Q: The target is a DUF1697 domain-containing protein from the Terrabacteria group: MPSYAVLLRGVNLGPKRKVPMARLRELLSGMGFDDVRTLLQSGNAVLRASATTPAALAEAIEQALEAEFGMRIGVVVRTGPELDAVIAAHPLADVADNGSRMMALFLSADPDPAALAAFDPVELDPDRVRIGDRVVYQWCPDGVLKAPDIATPMARKWGVTVTGRNWNTVTKLAVMLAD

The starting binder is a nanobody, numbered sequentially along its chain: QVQLQESGGGLVQAGGSLRLSCAASGSLNSNNAMGWYRQAPGKEREFVAGITWDGGTNYADSVKGRFTISRDNAKNTVYLQMNSLKPEDTAVYYCAVQYVSEAWGFTGDKDYVDYWGQGTQVTVSS

Predicted starting complex, target first:
Amino acid sequence: MPSYAVLLRGVNLGPKRKVPMARLRELLSGMGFDDVRTLLQSGNAVLRASATTPAALAEAIEQALEAEFGMRIGVVVRTGPELDAVIAAHPLADVADNGSRMMALFLSADPDPAALAAFDPVELDPDRVRIGDRVVYQWCPDGVLKAPDIATPMARKWGVTVTGRNWNTVTKLAVMLAD
Amino acid sequence: QVQLQESGGGLVQAGGSLRLSCAASGSLNSNNAMGWYRQAPGKEREFVAGITWDGGTNYADSVKGRFTISRDNAKNTVYLQMNSLKPEDTAVYYCAVQYVSEAWGFTGDKDYVDYWGQGTQVTVSS
Repeated sequence: MPSYAVLLRGVNLGPKRKVPMARLRELLSGMGFDDVRTLLQSGNAVLRASATTPAALAEAIEQALEAEFGMRIGVVVRTGPELDAVIAAHPLADVADNGSRMMALFLSADPDPAALAAFDPVELDPDRVRIGDRVVYQWCPDGVLKAPDIATPMARKWGVTVTGRNWNTVTKLAVMLAD
Repeated sequence: QVQLQESGGGLVQAGGSLRLSCAASGSLNSNNAMGWYRQAPGKEREFVAGITWDGGTNYADSVKGRFTISRDNAKNTVYLQMNSLKPEDTAVYYCAVQYVSEAWGFTGDKDYVDYWGQGTQVTVSS
């Protein structure tokens, strides 16, 4: 059965959006997925499931999360090959020398041309932002706190789920998916 | 720049309690989480507990039920009440600040920490 990375958006930020990782693992296992593991507190799961599309799996998990927790939680799913492709296509690898400061902003879908015309995150920081295949790369040499907030306007203006991970998390997930 | 000053570490018998404090100087963005990591000799620094500006708490499984994190936003200070201490809790405890966002949430990962304190030693004797 194929392996998938499941990335939750915006969990554990405050008292109202609590998703304990133990309950997440129980929920996903109860849906019939195999080898459910979580990484960190930010809602990263790896699981095995019958072959499906990442979009269909994300929708099923979003519905299950809403039923369990009473709130809509955005979900982005990637296969092992898709995550490997994100890593291989890293357009800033020659300059981004600190994985803690290299962000991958995963998208539920690519923006259509009208959405791109309405907001282009590259224009906010042309040296450090690159658009890839359902991912936007952001190099934050002075730390994420000092980098432009591109994720909020992408989510709002593109109408997609946006969830970010630093490069150290991305590479750990890729390793877990290869198991 | 933000500087973090820990206090309250020390030597305690197993089963005892300690309270750690960490005061932040400088300007903190309101979208922060403050928290605690610990590092025992020969081990990697690991997440203990975190608390967001608006009071959302997160705990490592190993300390849940024994440790309580709180914060006083007027003083930019975070506290860790440590009860039922075990020898396995012996470590240097580091105060930490992480920028949080809806895009990546609270992580509990040392690689997302923006500012570190110098650390305070906690030693739990049997």

Where do they meet?

A: The nanobody's CDR3 runs past target strand residues Met103 and Gly164 to Asn166, and the loop around Leu40 and Gln41. It also reaches helical Val144 and Leu145, and joins CDR2 at the loop from Arg9 to Lys18. All structures and outcomes here are computed, with nothing measured.

Q: One variant changes CDR3 Gly108 to Thr and Asp111 to Tyr. Gly108 grazes target Leu40 and Gln41, while Asp111 hydrogen-bonds to target Ser100 and Asn168. What happens?

A: Predicted affinity decreases sharply, and the binder has no reliable placement. Losing the small polar side chain facing Asn168 may be responsible, though this pair cannot separate the substitutions.

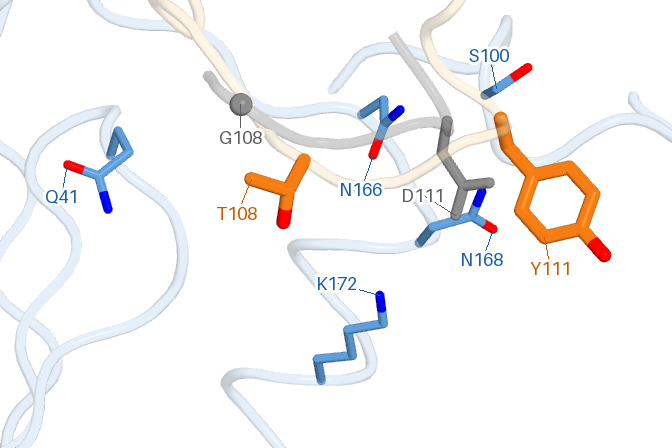
Gly108 to Thr and Asp111 to Tyr near target Gln41, Ser100 and Asn168, with old side chains gray, new ones orange and target residues blue. These views use one predicted model apiece and draw its polar contacts as dashes; the text follows the consensus of the predictions, so the two can differ.

Q: What about Thr107 to Gln with Asp109 to Trp? Thr107 makes a backbone hydrogen bond with target Gln41, and Asp109 rests against target Leu40.

A: This comes out far behind in the prediction, with no trustworthy binding arrangement. Both side chains grow, which might crowd CDR3 against that target loop.

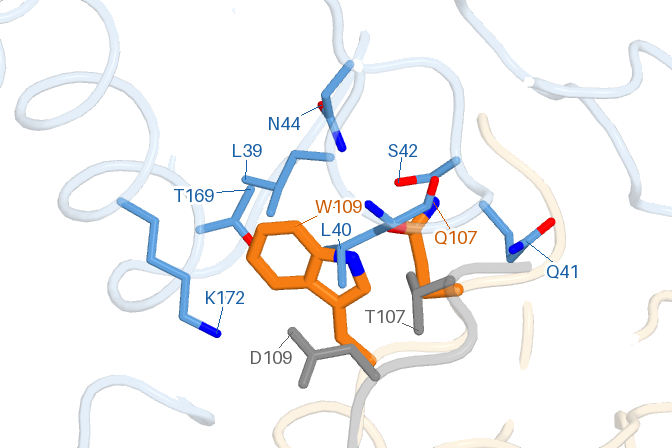
Thr107 to Gln and Asp109 to Trp beside target Leu40 and Gln41.

Q: And Asp54 to Arg in CDR2, with Gly105 to Leu in CDR3? Asp54 brushes target Leu13, Gly14 and Pro15, and Gly105 brushes Val11 and Leu13.

A: Predicted affinity decreases greatly, and the binder docks differently. Arg54 now lies against target Leu145 and Lys146, while the binder's Leu105 just reaches Asp149. The original fit may lack room for one of these larger residues.

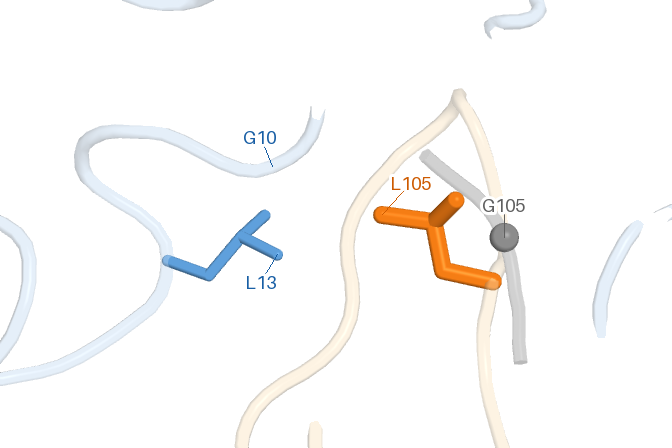
Gly105 to Leu, with target Gly10 and Leu13.

Q: How does Tyr99 to Met with Asp109 to Ile fare? The old CDR3 residues contact target Leu145 and Leu40, respectively.

A: It falls far behind in the prediction, and its position is uncertain. Pairing hydrophobic side chains with leucines sounds reasonable, but the ring at 99 or the carboxylate at 109 may supply something they cannot.

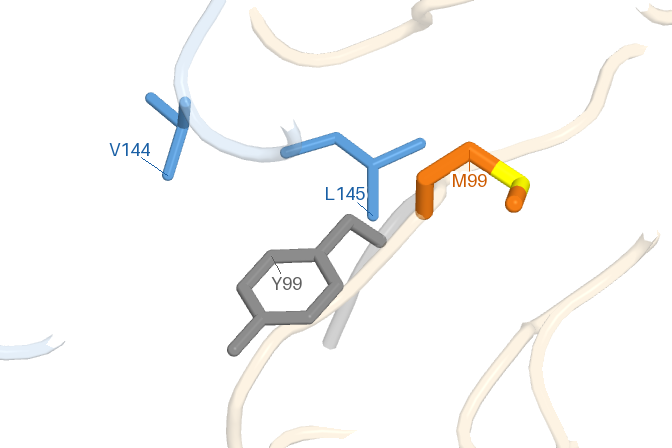
Tyr99 to Met near target Val144 and Leu145.

Q: Suppose CDR2 takes Asp54 to Gly and Gly56 to Leu. Both old residues lightly touch target Gly14 and Pro15, and Asp54 also Leu13.

A: There is a large decrease in predicted affinity, and no convincing complex. Such faint contacts explain little. Moving a glycine could change the turn that CDR2 prefers.

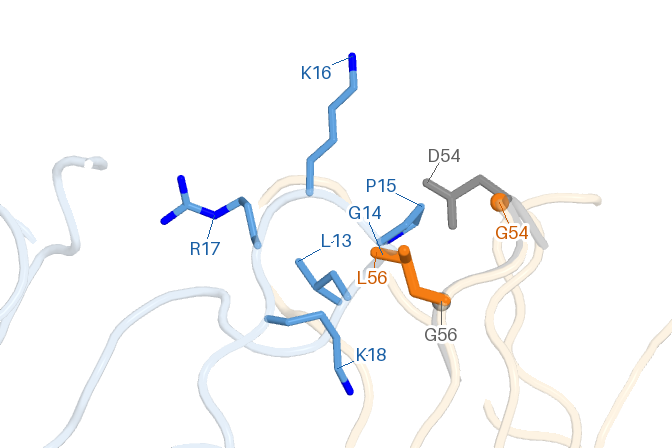
Asp54 to Gly and Gly56 to Leu beside target Leu13, Gly14 and Pro15.

Q: What of Gly108 to Ile, near target Leu40 and Gln41, together with Asp111 to Ile, at the hydrogen bonds to Ser100 and Asn168?

A: That variant comes out far behind in the prediction, without a dependable pose. Isoleucine's side chain cannot hydrogen-bond to Asn168, and its branching may also constrain the loop.

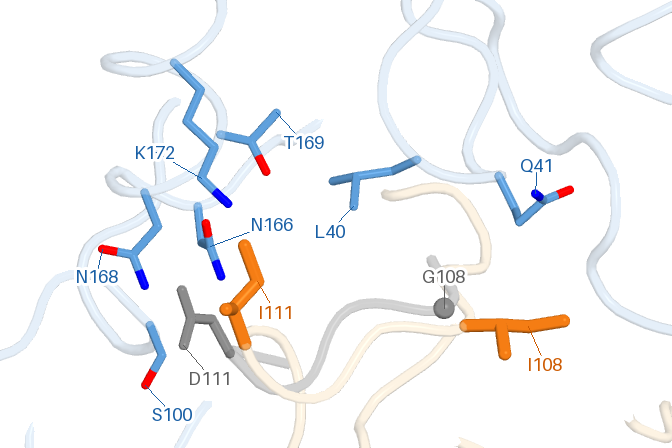
Gly108 to Ile and Asp111 to Ile near target Leu40, Gln41 and Asn168.

Q: Now take Tyr99 to Trp and Phe106 to Gln. Tyr99 sits against target Leu145, and Phe106 against Gln41.

A: Predicted affinity is essentially unchanged, so the starting design remains the current lead. Trp99 covers target Val144, Leu145 and Asp149, and Gln106 meets Asn12 and Leu13. New hydrogen bonds reach target Arg101, Leu145 and Lys146, but CDR2 loses those to Leu13 and Lys18. The gains and losses seem to cancel.

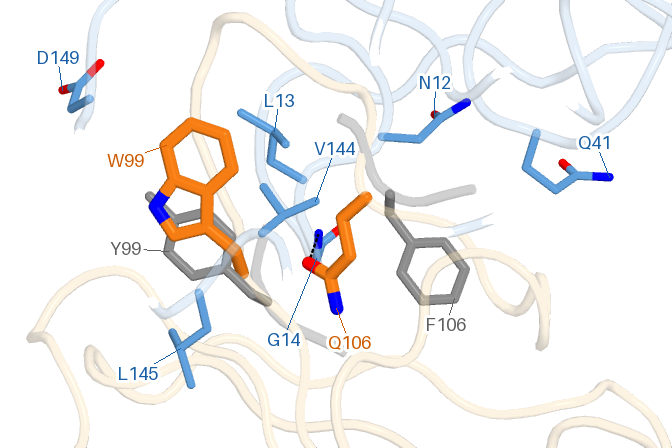
Tyr99 to Trp and Phe106 to Gln, with target Asn12, Leu13, Val144 and Leu145.

Q: What does Asp109 to Gly do alone, removing the side chain next to target Leu40?

A: Predicted affinity decreases steeply, and the model cannot place the binder with confidence. One packing contact hardly explains that, so aspartate may also help shape CDR3. Its loss could account for the Trp109 and Ile109 variants too.

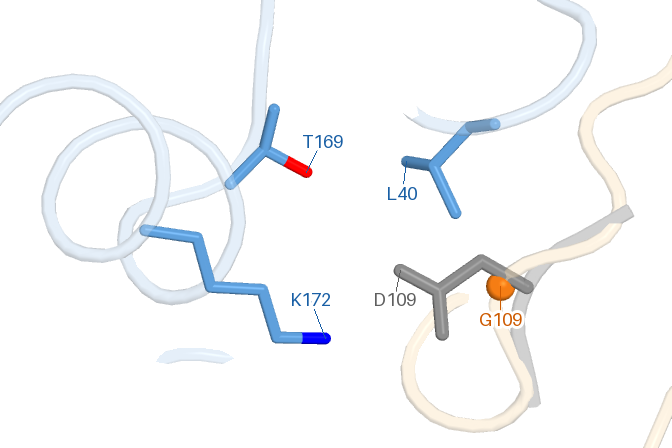
Asp109 to Gly near target Leu40, Thr169 and Lys172.

Q: And Asp111 to Tyr alone, at the residue bonded to target Ser100 and Asn168?

A: It comes out far behind in the prediction, again with no credible pose. This substitution therefore does great damage without Thr108. Together with the Ile111 variant, it suggests a need for a compact hydrogen-bond acceptor here.

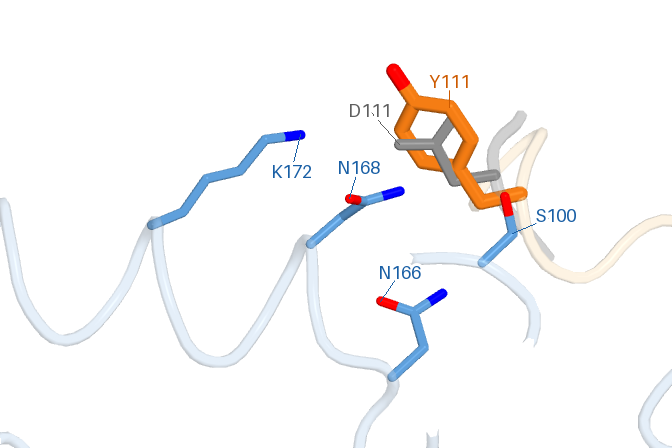
Asp111 to Tyr near target Ser100, Asn166 and Asn168.

Q: What about Gly55 to Lys, where CDR2 only skims target Pro15?

A: The prediction puts it about level with the current lead, and it is not carried forward. Lys55 also just skims Pro15, so its long, charged side chain probably points into solvent.

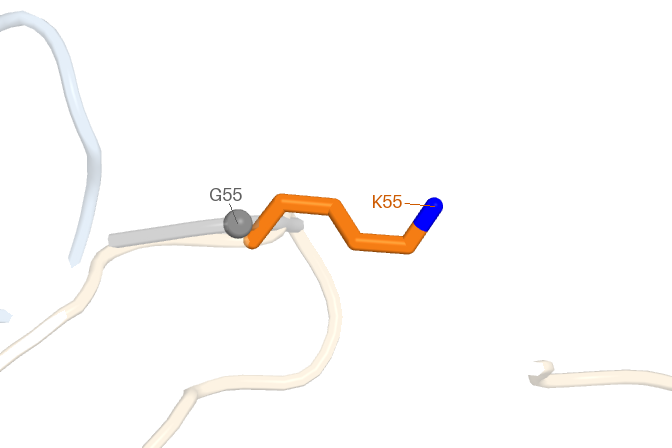
Gly55 to Lys, with no target residue close enough to be drawn.

Q: Another variant has Asn31 to Phe in CDR1 and Asn58 to Glu in CDR2. Asn31 has no consistent target contact, and Asn58 grazes target Asn12, Lys18 and Gln41.

A: Predicted affinity decreases a great deal, and the docking is unresolved. The contacts offer no clear explanation, though either asparagine might support the binder's own loops.

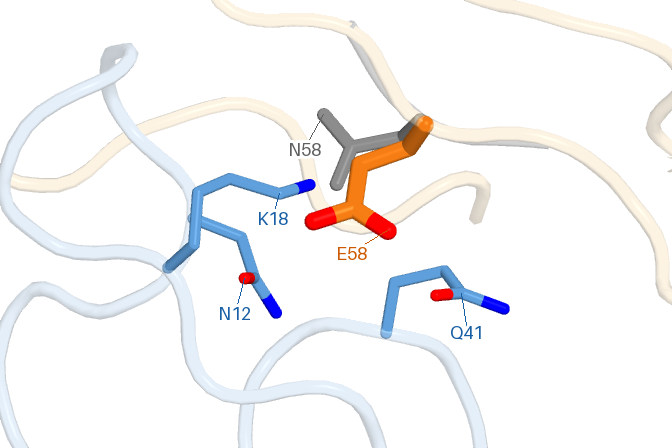
Asn58 to Glu near target Asn12, Lys18 and Gln41.

Q: How about Trp104 to Phe? The CDR3 tryptophan nestles against target Met103, Val144 and Gly164.

A: Predicted affinity increases, and this becomes the current lead. Phe104 keeps those partners and adds target Leu105, so the smaller ring probably fits this hydrophobic pocket better. Binder Asp114 gains a hydrogen bond to Val144's backbone and contact with Leu145. The gain comes even though Glu102 loses its salt bridge to target Arg9 and Ala103 a hydrogen bond to Thr163.

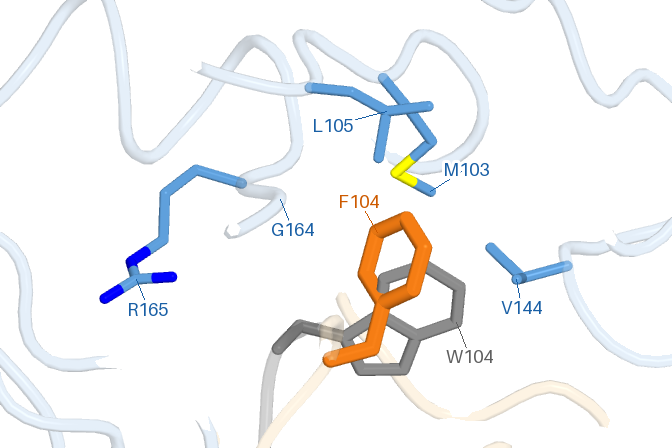
Trp104 to Phe among target Met103, Leu105, Val144 and Gly164.

Q: On that lead, what follows from Tyr99 to Met and Glu102 to Met? Tyr99 now contacts target Val144 and Leu145, and Glu102 makes a backbone hydrogen bond with Gly10.

A: The pair comes out far behind in the prediction. Met102 keeps the backbone bond and touches target Leu13 and Arg17, but Met99 retains only Leu145. Binder Asp111 and Tyr112 each lose a hydrogen bond to Asn166, and Asp114 loses its bond to Val144. This suggests that CDR3 loosens well beyond the substituted positions.

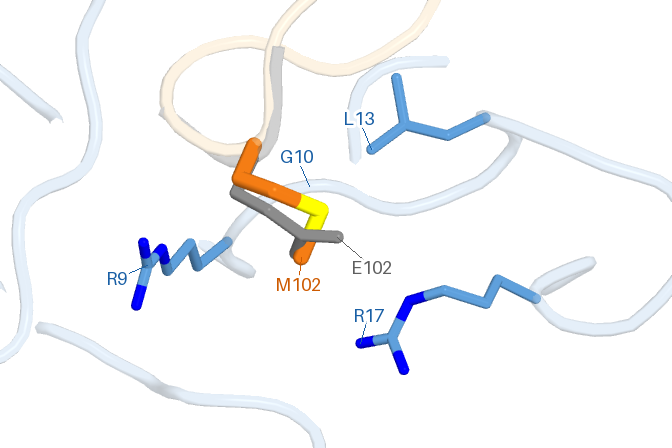
Glu102 to Met near target Arg9, Gly10, Leu13 and Arg17.

Q: And Asp54 to Trp with Gly108 to His? Asp54 lightly touches target Leu13 through Pro15, and Gly108 lightly touches Gln41.

A: Predicted affinity decreases heavily, and the binder takes another pose. Trp54 lies on target Leu145 and Lys146, while the backbone of His108 bonds to Asp149 and Thr152. These contacts apparently do not make up for leaving the original arrangement.

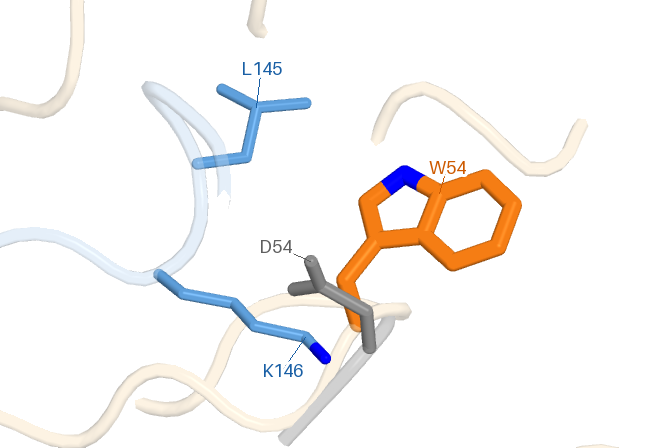
Asp54 to Trp, with target Leu145 and Lys146.

Q: What of Gly105 to Ser and Gly108 to Asn? Gly105 brushes target Val11, Leu13 and Ser42, and Gly108 brushes Gln41.

A: This variant comes out ahead in the prediction and is the new current lead. Ser105 hydrogen-bonds to the backbone of target Gly10 and Val11 and fits against Val11 and Ser42, while Asn108 rests on Gln41. Binder Glu102 regains its salt bridge to Arg9, although Thr107 loses its bond to Gln41. Small polar side chains seem to fill these gaps without crowding, but neither can take sole credit.

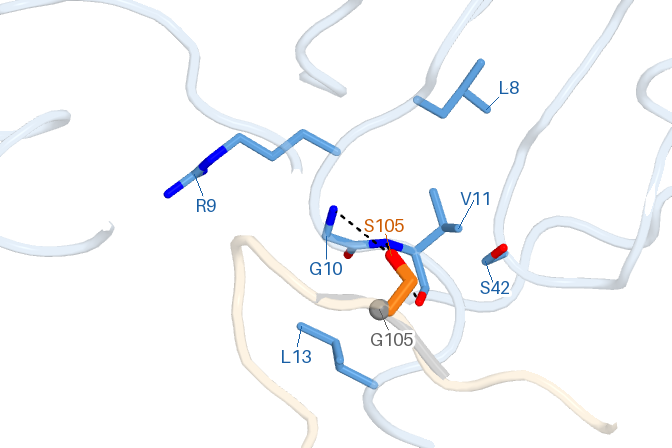
Gly105 to Ser beside target Gly10, Val11 and Ser42.

Q: Then Tyr99 to His with Phe106 to Tyr? Tyr99 lies against target Val144 and Leu145, while Phe106 now has only glancing contacts with Val11 through Leu13, Gln41 and Ser42.

A: Predicted affinity increases, and both substitutions join the current lead. His99 keeps both partners, and Tyr106 settles against target Asn12. Binder Val97 reaches Leu145, and Tyr115 bonds to the backbone of Asp142. A smaller ring at 99 may let its neighbors approach, and tyrosine may suit the polar surroundings at 106, but their effects are not separated.

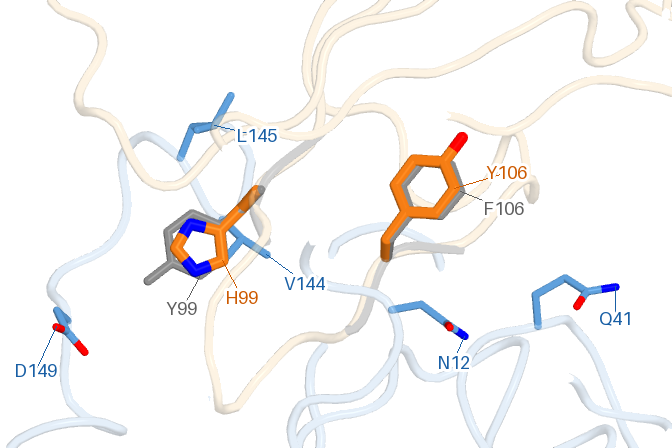
Tyr99 to His and Phe106 to Tyr, with target Asn12, Val144 and Leu145.

Q: What about Asp54 to Phe with Tyr112 to Leu? Asp54 still skims target Leu13 through Pro15. Tyr112, in CDR3, lies against Asn166 and hydrogen-bonds to it and to Thr169.

A: Predicted affinity decreases sharply, leaving no well-defined pose. Leucine's side chain cannot make those bonds, which is a plausible cause. However, every variant replacing Asp54 also falls far behind, so the blame stays open.

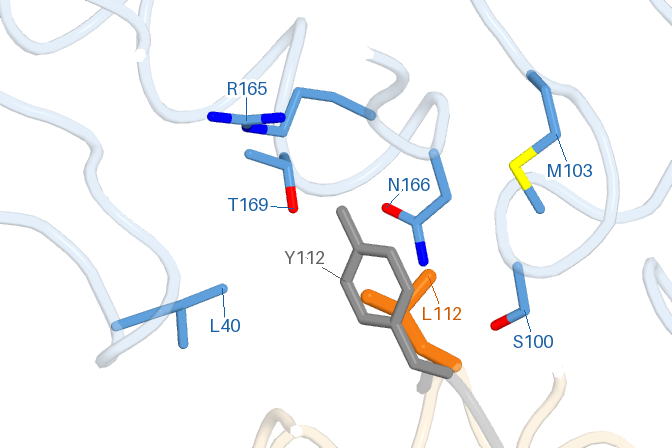
Tyr112 to Leu near target Asn166 and Thr169.

Q: Which design is best overall?

A: The one carrying Tyr99 to His, Trp104 to Phe, Gly105 to Ser, Phe106 to Tyr and Gly108 to Asn. It comes out far ahead of the start in the prediction, with a confidently modelled interface.

Its sequence is: QVQLQESGGGLVQAGGSLRLSCAASGSLNSNNAMGWYRQAPGKEREFVAGITWDGGTNYADSVKGRFTISRDNAKNTVYLQMNSLKPEDTAVYYCAVQHVSEAFSYTNDKDYVDYWGQGTQVTVSS

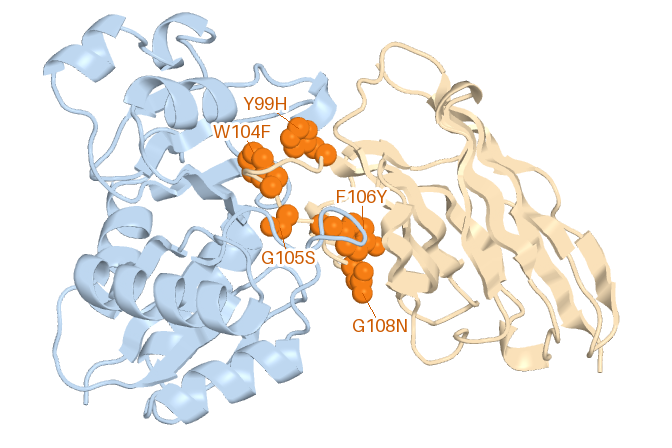
The final complex, with the target pale blue, the binder pale orange and the substituted side chains as orange spheres.

Q: So what does this target want from a binder?

A: The predictions favor an interface carried by CDR3, with Phe104 in the pocket formed by target Met103, Leu105, Val144 and Gly164. They favor a ring at binder position 99 against Val144 and Leu145, with Asp114 and Tyr115 bonding to the target backbone nearby.

Elsewhere, the preferred chemistry is largely polar. Binder Glu102 pairs with Arg9, Ser105 bonds to Gly10 and Val11, and Tyr106 and Asn108 rest on Asn12 and Gln41. Asp111 and Tyr112 hold the patch of Asn166, Asn168 and Thr169, while Thr52 and Thr57 in CDR2 secure Leu13 and Lys18.

The clearest things to avoid are replacing Asp109 or Asp111, since a single substitution at either greatly decreases predicted affinity. Paired substitutions also caution against replacing Asp54 or Tyr112, methionine at 99, leucine at 105, and branched or ring-bearing residues at 108. A residue that hardly touches the target is not necessarily free to change.